The target is a putative bacterial acetyltransferase.

Target sequence: MNKNSDSVKMLKENIVVRTMSNGDIDELVAIWLDVSIKAHDFIPKKYWVENKTLMKADYLPNAEIYVAEVAGRIDGFVALIKNHIAAFFVRSEQQGKGIGTILLDYARELRSELTLNVYQKNKKSVSFYQAKGFEIAAETWDERTQEMEFIMRWVKPS

Starting minibinder: EKLSEEELKKYAEKFDKEYKKFLKKRGLKPKGNPKFKFKELKFFAKRYDLETLVLIYFIRKLFII

Backbone model:
């Protein structure tokens, strides 16, 4: 299986984390839309589609955003508002390859505390954050999606 | 500094007012009043100022993972 071997070797490329530039916005919107639809199948697809313009025009420009680039392609991003992780997405076909860990570790180097919200039904993400040392600090209701959320918190170890 | 239940209710009223102003500046209509559970507001009010919380609330409705 020479083709599979070569493909696996190419997937070990250097991951570069950098600040978002304005030219990245359309690619980030595409990642957000695809991942949100797939990860949140308990929320109607049209919720995400209808808010695409807000995402592009209002949401992304208001956050401190870092992207993970592999071979010139953006495979994920993390968005911060102060100590709050407002968004954290990895391209669906690139999940499970350590990109999320690299992005989260980058954010953790920049902060001594982080907070986030995550839907309780997104068990994969909840498990990921717990494995990274986040703890559940509170629960809340998202009246817009009619779904329960965890509020989670990480504090840098002394 | 801890916030009493009454102080949190006043803070929630301030938040609702500022969120409506925030939406109006962007040409957006509020869909009723934002609702915070007491524990959620207490958690965030300790950590973020009102302006930051308005932005977190606005953005997270589409960014939650």
């Amino acid at each position: 299986m020479n083709k599979n071997s070569d493909s696996v070797k190419m997937l070990k490329e250097n991951i570069v984390v950098r600040t978002m530039s304005n030219g990245d916005i359309d690619e980030l919107v595409a990642i957000w839309l695809d991942v949100s639809i797939k990860a949140h199948d308990f929320i109607p697809k049209k919720y995400w589609v209808e808010n695409k313009t807000l995402m592009k025009a209002d949401y992304l420009p208001n956050a401190e955003i870092y992207v993970a680039e592999v071979a010139g392609r953006i495979d994920g991003f993390v968005a911060l508002i102060k100590n709050h992780i407002a968004a954290f997405f990895v391209r669906s076909e690139q999940q499970g390859k350590g990109i999320g860990t690299i992005l989260l570790d980058y954010a953790r180097e920049l902060r001594s505390e982080l907070t986030l919200n995550v839907y309780q039904k997104n068990k994969k993400s909840v498990s990921f954050y717990q494995a990274k040392g986040f703890e559940i600090a509170a629960e809340t209701w998202d009246e817009r999606t009619q779904e329960m959320e965890f509020i989670m918190r990480w504090v840098k170890p002394s | 500094e801890k916030l009493s239940e009454e102080e949190l209710k006043k803070y929630a009223e301030k938040f609702d007012k500022e969120y409506k102003k925030f939406l109006k500046k962007r040409g957006l209509k509020p869909k009723g009043n934002p609702k915070f559970k007491f524990k959620e507001l207490k958690f965030f009010a300790k950590r973020y100022d009102l302006e930051t919380l308005v932005l977190i609330y606005f953005i997270r409705k589409l960014f939650i993972i």

All structures and binding effects here are model predictions, and experiments could show something different.

Is a mutant with R47K, I56R and I59V going to bind worse than the starting design? Yes, it is predicted to. In the parent, binder Arg47 forms a salt bridge with target Glu113, while the two isoleucines in the binder's third helix rest against target Ile81. The mutant cannot be placed reliably, so its contacts are unknown. Putting a charge on that greasy patch may be costly, but no swap is isolated.

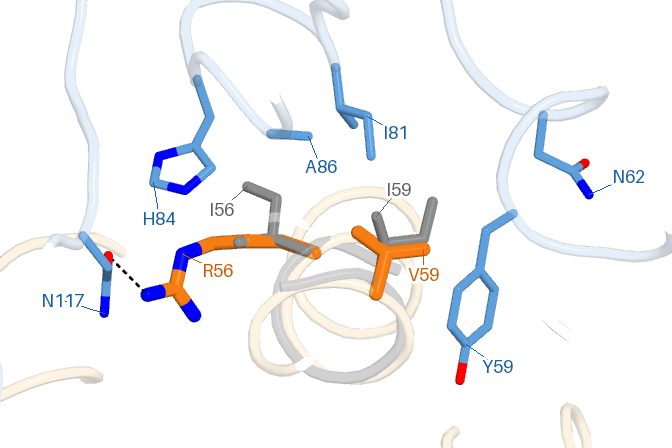
I56R and I59V near target Tyr59, Ile81 and His84, with old side chains gray, new ones orange and target residues blue. Here and below, any dashes link polar atoms that lie close in one sampled model; the discussion ignores those that don't recur across predictions.

What does I59Y alone mean for binding? Predicted binding is enhanced. The isoleucine touches target Tyr59 and Ile81. Tyrosine keeps both, reaches target Asn62, Ala63 and Ala86, and hydrogen bonds to the target backbone at Tyr59 and Ala63. The site seems to suit a larger ring with a polar tip. This mutant becomes the parent.

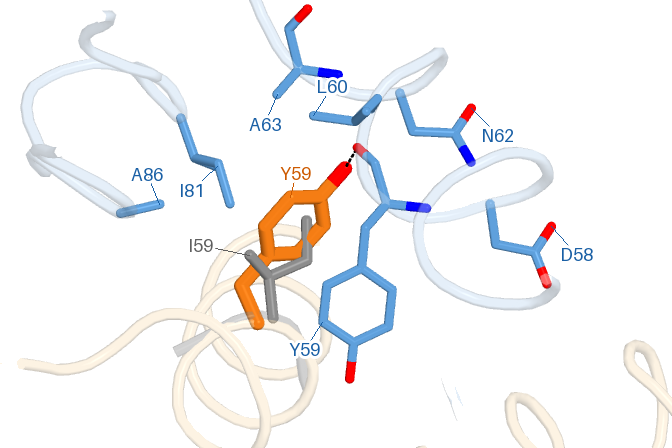
I59Y among target Tyr59, Asn62, Ala63, Ile81 and Ala86.

Should a mutant with E40D, F58L and L62A be a priority to make? No, predicted binding falls steeply. Binder Leu62 nestles among target Trp32, Tyr47, Met55 and their neighbors, whereas alanine touches only target Phe89 in a shifted pose. In the second helix, Asp40 keeps a hydrogen bond to target Thr140 but loses Ile151. Binder Leu58 keeps the old contacts. Lost hydrophobic bulk at 62 is a plausible cause.

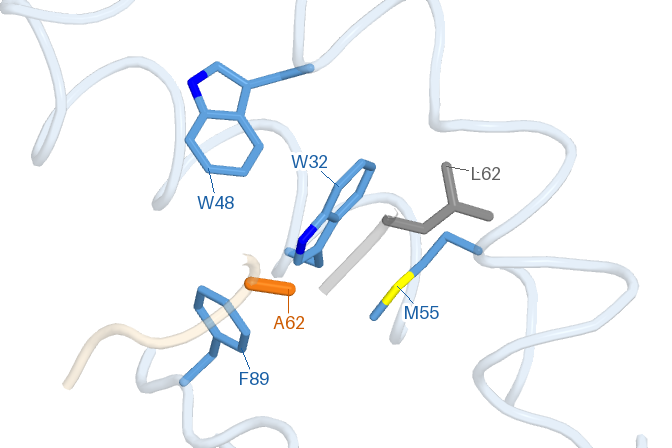
L62A near target Trp32, Trp48, Met55 and Phe89, with the old binder laid onto the new pose.

Do L55F and F58M together improve or worsen binding? They worsen it greatly in the prediction. The parent's Leu55 leans on target Ile81, and its Phe58 on target Tyr59. Both replacements are hydrophobic too, but with no trustworthy pose for the mutant, contacts cannot explain the drop.

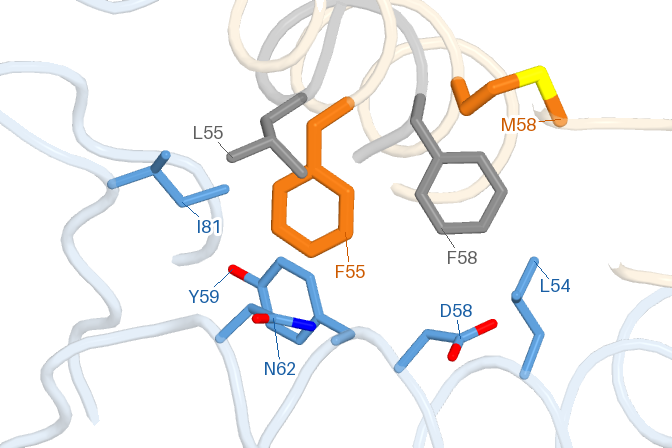
L55F and F58M near target Asp58, Tyr59 and Ile81.

What happens when the binder carries I64K? Binding is predicted to improve. Near the binder's C terminus, Ile64 lies against target Asn117, Tyr119 and Glu149. Lysine forms salt bridges with target Asp142 and Glu149, hydrogen bonds to Tyr119, and gains a backbone bond with target Phe88. A positive charge probably suits this acidic corner better than plain hydrocarbon. The swap carries forward.

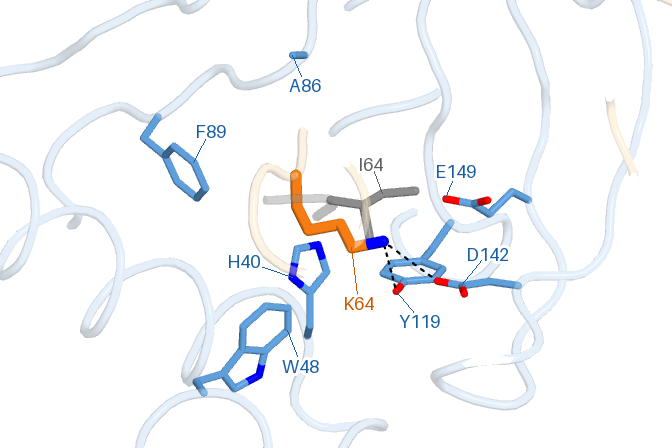
I64K near target His40, Trp48, Tyr119, Asp142 and Glu149.

Will the mutant with I56L and F58Y bind worse? No, about equally, the model says. Binder Leu56 touches target Ile81 and His84 just as isoleucine does. The new hydroxyl on binder Tyr58 hydrogen bonds to target Asp58, yet the pair brings no net gain, so the parent stays.

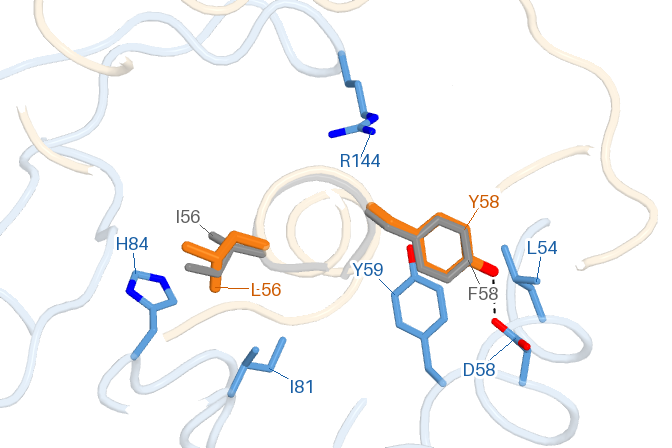
I56L and F58Y near target Asp58, Tyr59, Ile81 and His84.

How would you sum up the effect of K37S with R60K? Stronger predicted binding. Binder Lys37, in a loop, only grazes target Glu143, while serine hydrogen bonds to target Thr140. Binder Lys60 keeps the arginine's contact with target Asn117 and its salt bridge to Glu149, and adds another to Asp142. Either swap could be responsible, and both are kept.

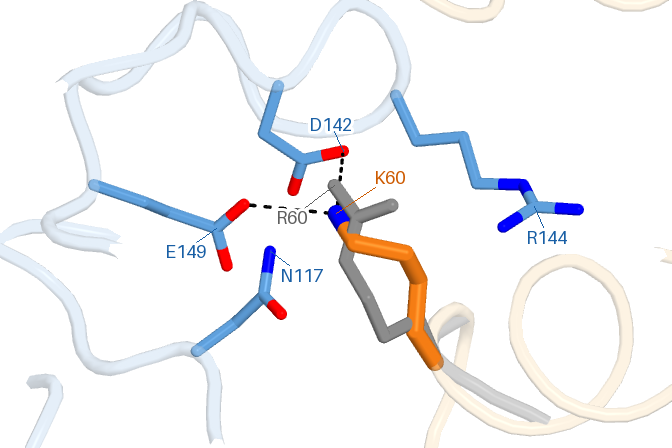
R60K near target Asn117, Asp142, Arg144 and Glu149.

Is the combination of F36H, L55K and F58Y worth prioritizing? Yes, predicted binding rises. Binder position 36 has no lasting target contact either way, and Lys55 touches target Ile81 as leucine does, presumably through its hydrocarbon stem. Binder Tyr58 again hydrogen bonds to target Asp58, but that bond brought no gain alongside I56L, so the credit is uncertain. All three join the parent.

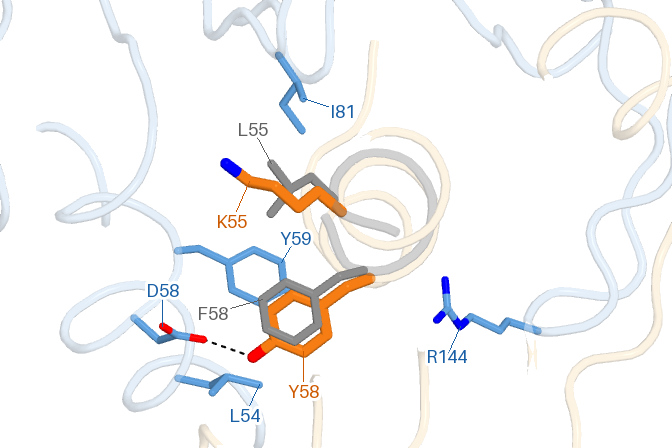
L55K and F58Y near target Asp58, Tyr59 and Ile81.

Do L41I, Y58F and L62F help or hurt? They hurt predicted binding. Binder position 41 stays off the interface. Without its hydroxyl, binder Phe58 loses the bond to target Asp58 and slips away from target Tyr59. Binder Phe62 keeps most of leucine's neighbors but no longer presses against target Trp32. The larger ring may fit awkwardly, and the parent is retained.

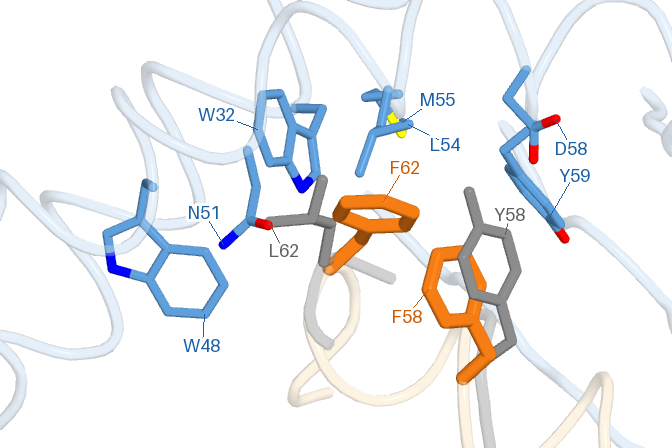
Y58F and L62F near target Trp32, Met55, Asp58 and Tyr59.

What happens with K39R, K55H and F63Y? Binding is expected to deteriorate. Binder Arg39 trades a faint contact with target Glu139 for one with Ala138, and His55 still meets target Ile81. Binder Phe63 sits in a hydrophobic pocket lined by target Met55, Leu60, Ala79 and Ala87. Tyrosine adds hydrogen bonds to the target backbone there but loses Ala79. Those bonds may not repay the cost of burying a hydroxyl.

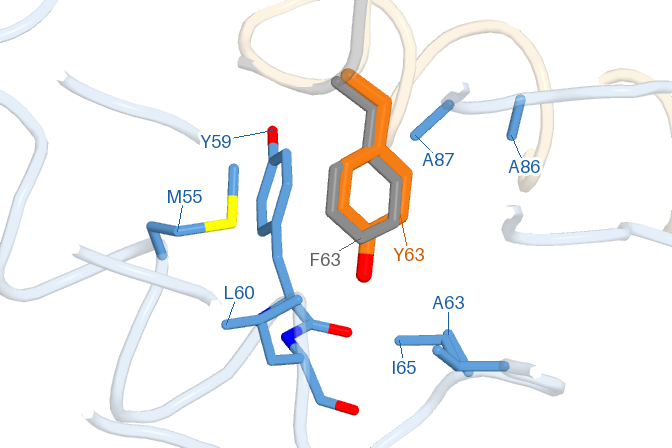
F63Y among target Met55, Tyr59, Leu60, Ala63 and Ala87.

Is a mutant with T52E, K55L and Y57W going to bind worse? Yes, according to the prediction. Binder Glu52 adds a salt bridge to target Lys82, which threonine only touches, and Leu55 stays on target Ile81. However, binder Trp57 gives up tyrosine's hydrogen bond to target Glu143 and its packing against Arg144. These losses may outweigh the new charge pair.

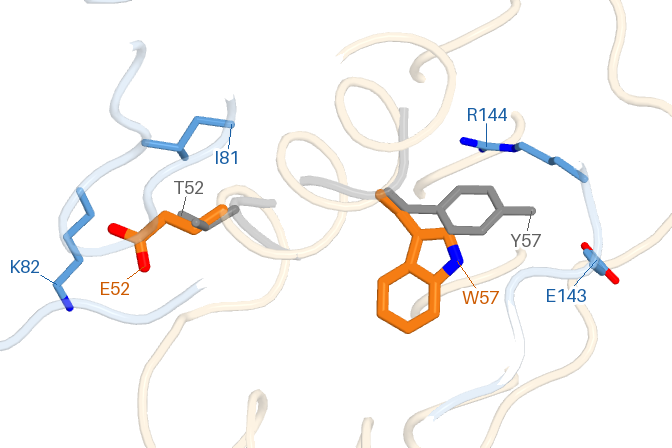
T52E and Y57W near target Lys82, Glu143 and Arg144.

What is the consequence of F22Y, L28I and I56M? Enhanced binding, as modelled. Binder positions 22 and 28 make no stable target contact before or after, and Met56 meets the same target residues as isoleucine, Ile81 and His84. Elsewhere, binder Phe44 gains target Thr115 and binder Tyr59 gains hydrogen bonds to the target backbone. The direct contacts do not explain the gain, though the binder may settle better. This is the new parent.

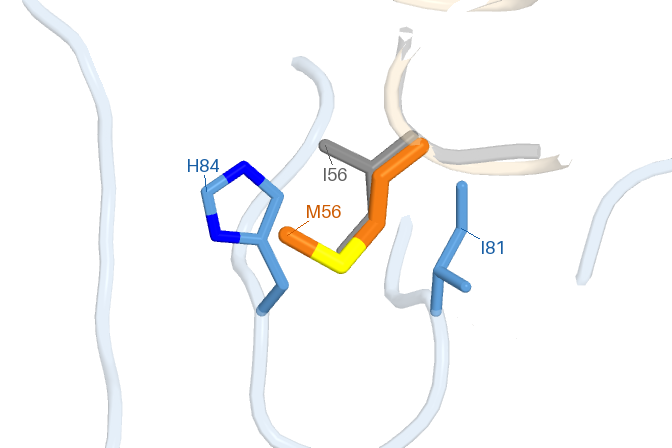
I56M beside target Ile81 and His84.

Should F44L, R47K and Y48L go on the list to make? No, predicted binding drops sharply. Binder Phe44 spans target His84, Thr115, Asn117 and Ile151, while leucine reaches only Thr115. Binder Tyr48, just past the second helix, hydrogen bonds to target Thr115 and the backbone of Asn83 and His84, and leucine loses all of that. Binder Lys47 preserves the salt bridge to target Glu113, so the missing rings are the likelier cause.

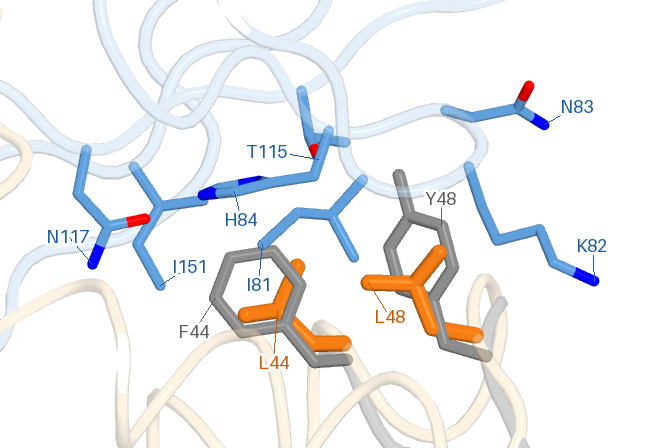
F44L and Y48L near target Asn83, His84, Thr115 and Ile151.

Do R47M, T52I and F63L improve or worsen binding? They worsen it in the model. Binder Met47 exchanges the salt bridge with target Glu113 for a contact with Thr115, and Ile52 stays against target Lys82. Binder Leu63 picks up target Phe89 but loses Leu60, Ala63, Ala79 and Ala86, suggesting that it underfills the pocket.

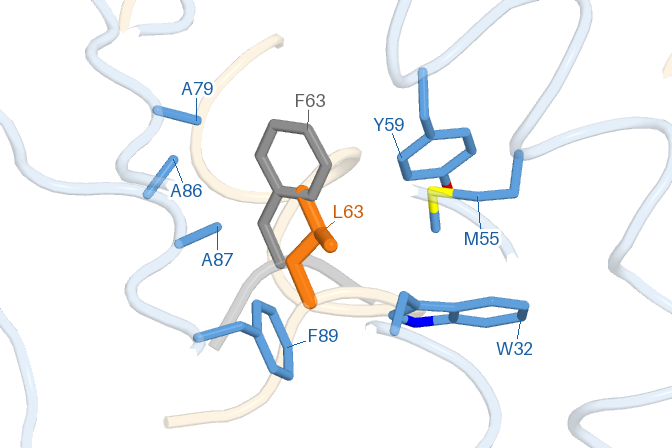
F63L among target Met55, Tyr59, Ala79, Ala87 and Phe89.

What happens when the binder carries P34A and Y59V? Predicted binding weakens. Alanine removes binder Pro34's marginal contact with target Glu143. Binder Val59 still touches target Tyr59 and Ile81, but loses Ala63 and the hydrogen bonds to the target backbone. That fits the earlier gain from tyrosine here, although losing proline could also loosen its loop.

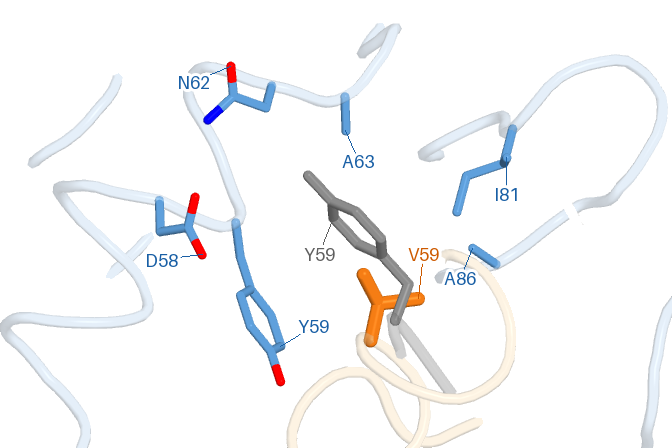
Y59V near target Tyr59, Asn62, Ala63 and Ile81.

Will Y48L, K60R and K64M make binding worse? Yes, far worse in the prediction. Binder Leu48 again forfeits the tyrosine's hydrogen bonds. Binder Met64 finds hydrophobic contacts, including target Ile43, but loses the salt bridge to Asp142 and the hydrogen bond to Tyr119. Binder Arg60 pairs with target Asp142 and Glu149, yet sits near the like charge of Arg144. Any of these could contribute.

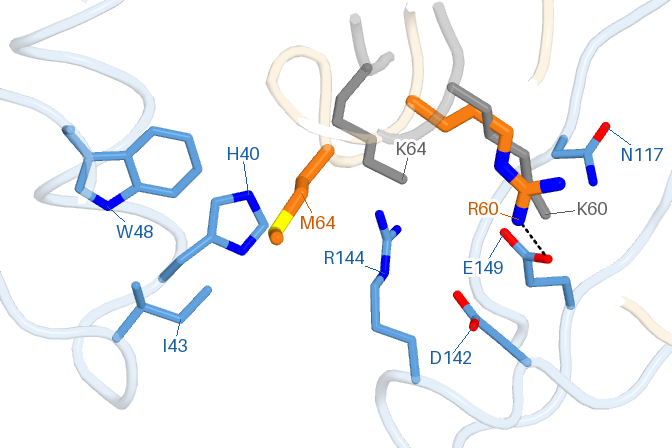
K60R and K64M near target Ile43, Asp142, Arg144 and Glu149.

What does Y57D mean for binding? Greatly reduced binding is predicted. Binder Tyr57 lies against target Arg144 and bonds to it through the backbone. Aspartate might seem a natural partner for arginine, but it hardly reaches it, and binder Tyr19 also loses its hydrogen bond to that residue. The ring's broad surface appears to matter more than opposite charge.

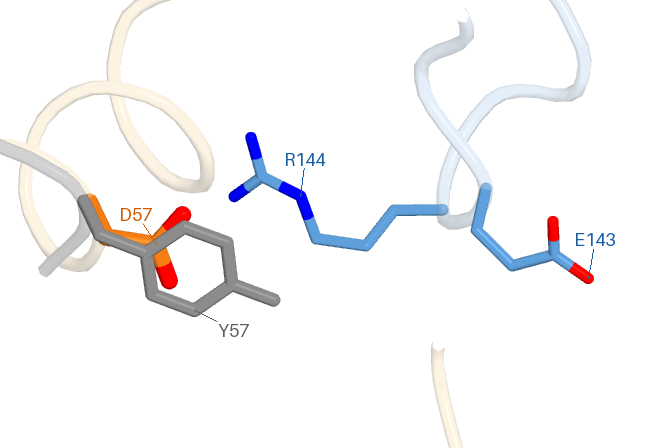
Y57D near target Glu143 and Arg144.

Does K60F deserve priority? No, predicted binding falls a long way. Phenylalanine keeps the lysine's contact with target Asn117 and adds His84, but cannot form the salt bridge to Glu149. An uncharged ring is probably a poor match for this acidic patch.

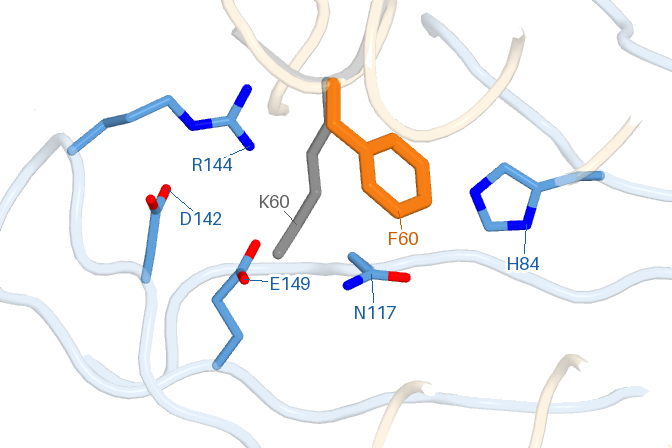
K60F near target His84, Asn117, Asp142 and Glu149.

Does R47Y improve or worsen binding? Neither, as it looks neutral in the model. Binder Arg47 pairs with target Glu113 but also sits close to the positive Arg153. Tyrosine gives up both the attraction and the repulsion and lies against Arg153 instead, so the effects may cancel. The parent stays.

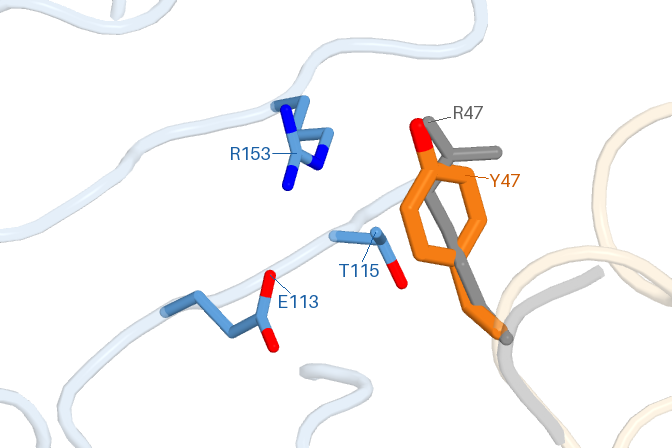
R47Y near target Glu113, Thr115 and Arg153.

The best design overall carries F22Y, L28I, F36H, K37S, L55K, I56M, F58Y, I59Y, R60K and I64K. It has a confidently modelled interface and is predicted to bind far better than the start.

Final sequence: EKLSEEELKKYAEKFDKEYKKYLKKRGIKPKGNPKHSFKELKFFAKRYDLETLVKMYYYKKLFKI

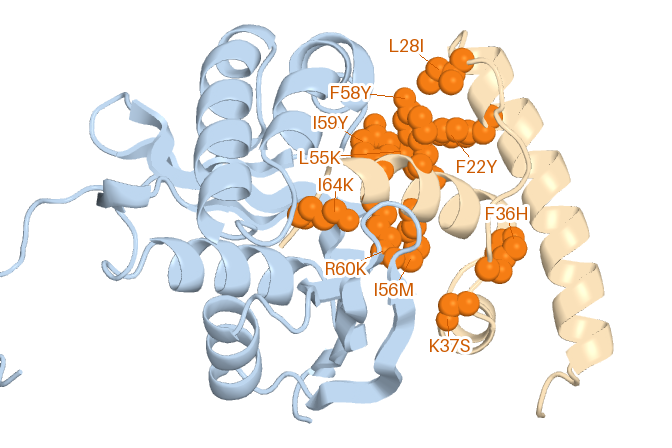
The final complex, with the target pale blue, the binder pale orange and side chains that differ from the start as orange spheres.

The predictions favor a binder that holds this target with its third helix and tail, supported by the second helix. The clearest lessons come from single swaps. Binder position 57 favors tyrosine against target Arg144, and 59 favors a tyrosine that can reach the target backbone around Tyr59. Positions 60 and 64 favor lysines facing target Asp142 and Glu149, while 47 accepts arginine or tyrosine.

Combined swaps suggest, less firmly, keeping binder Leu62 and Phe63 in the hydrophobic pocket around target Met55, and binder Phe44 and Tyr48 on the strands bearing target His84 and Thr115. Binder Tyr58 suits target Asp58, and a hydrophobic side chain at 56 suits target Ile81. The predictions argue against shrinking the aromatic anchors, resizing the pocket residues, or replacing the lysines at the acidic patch with hydrophobic side chains.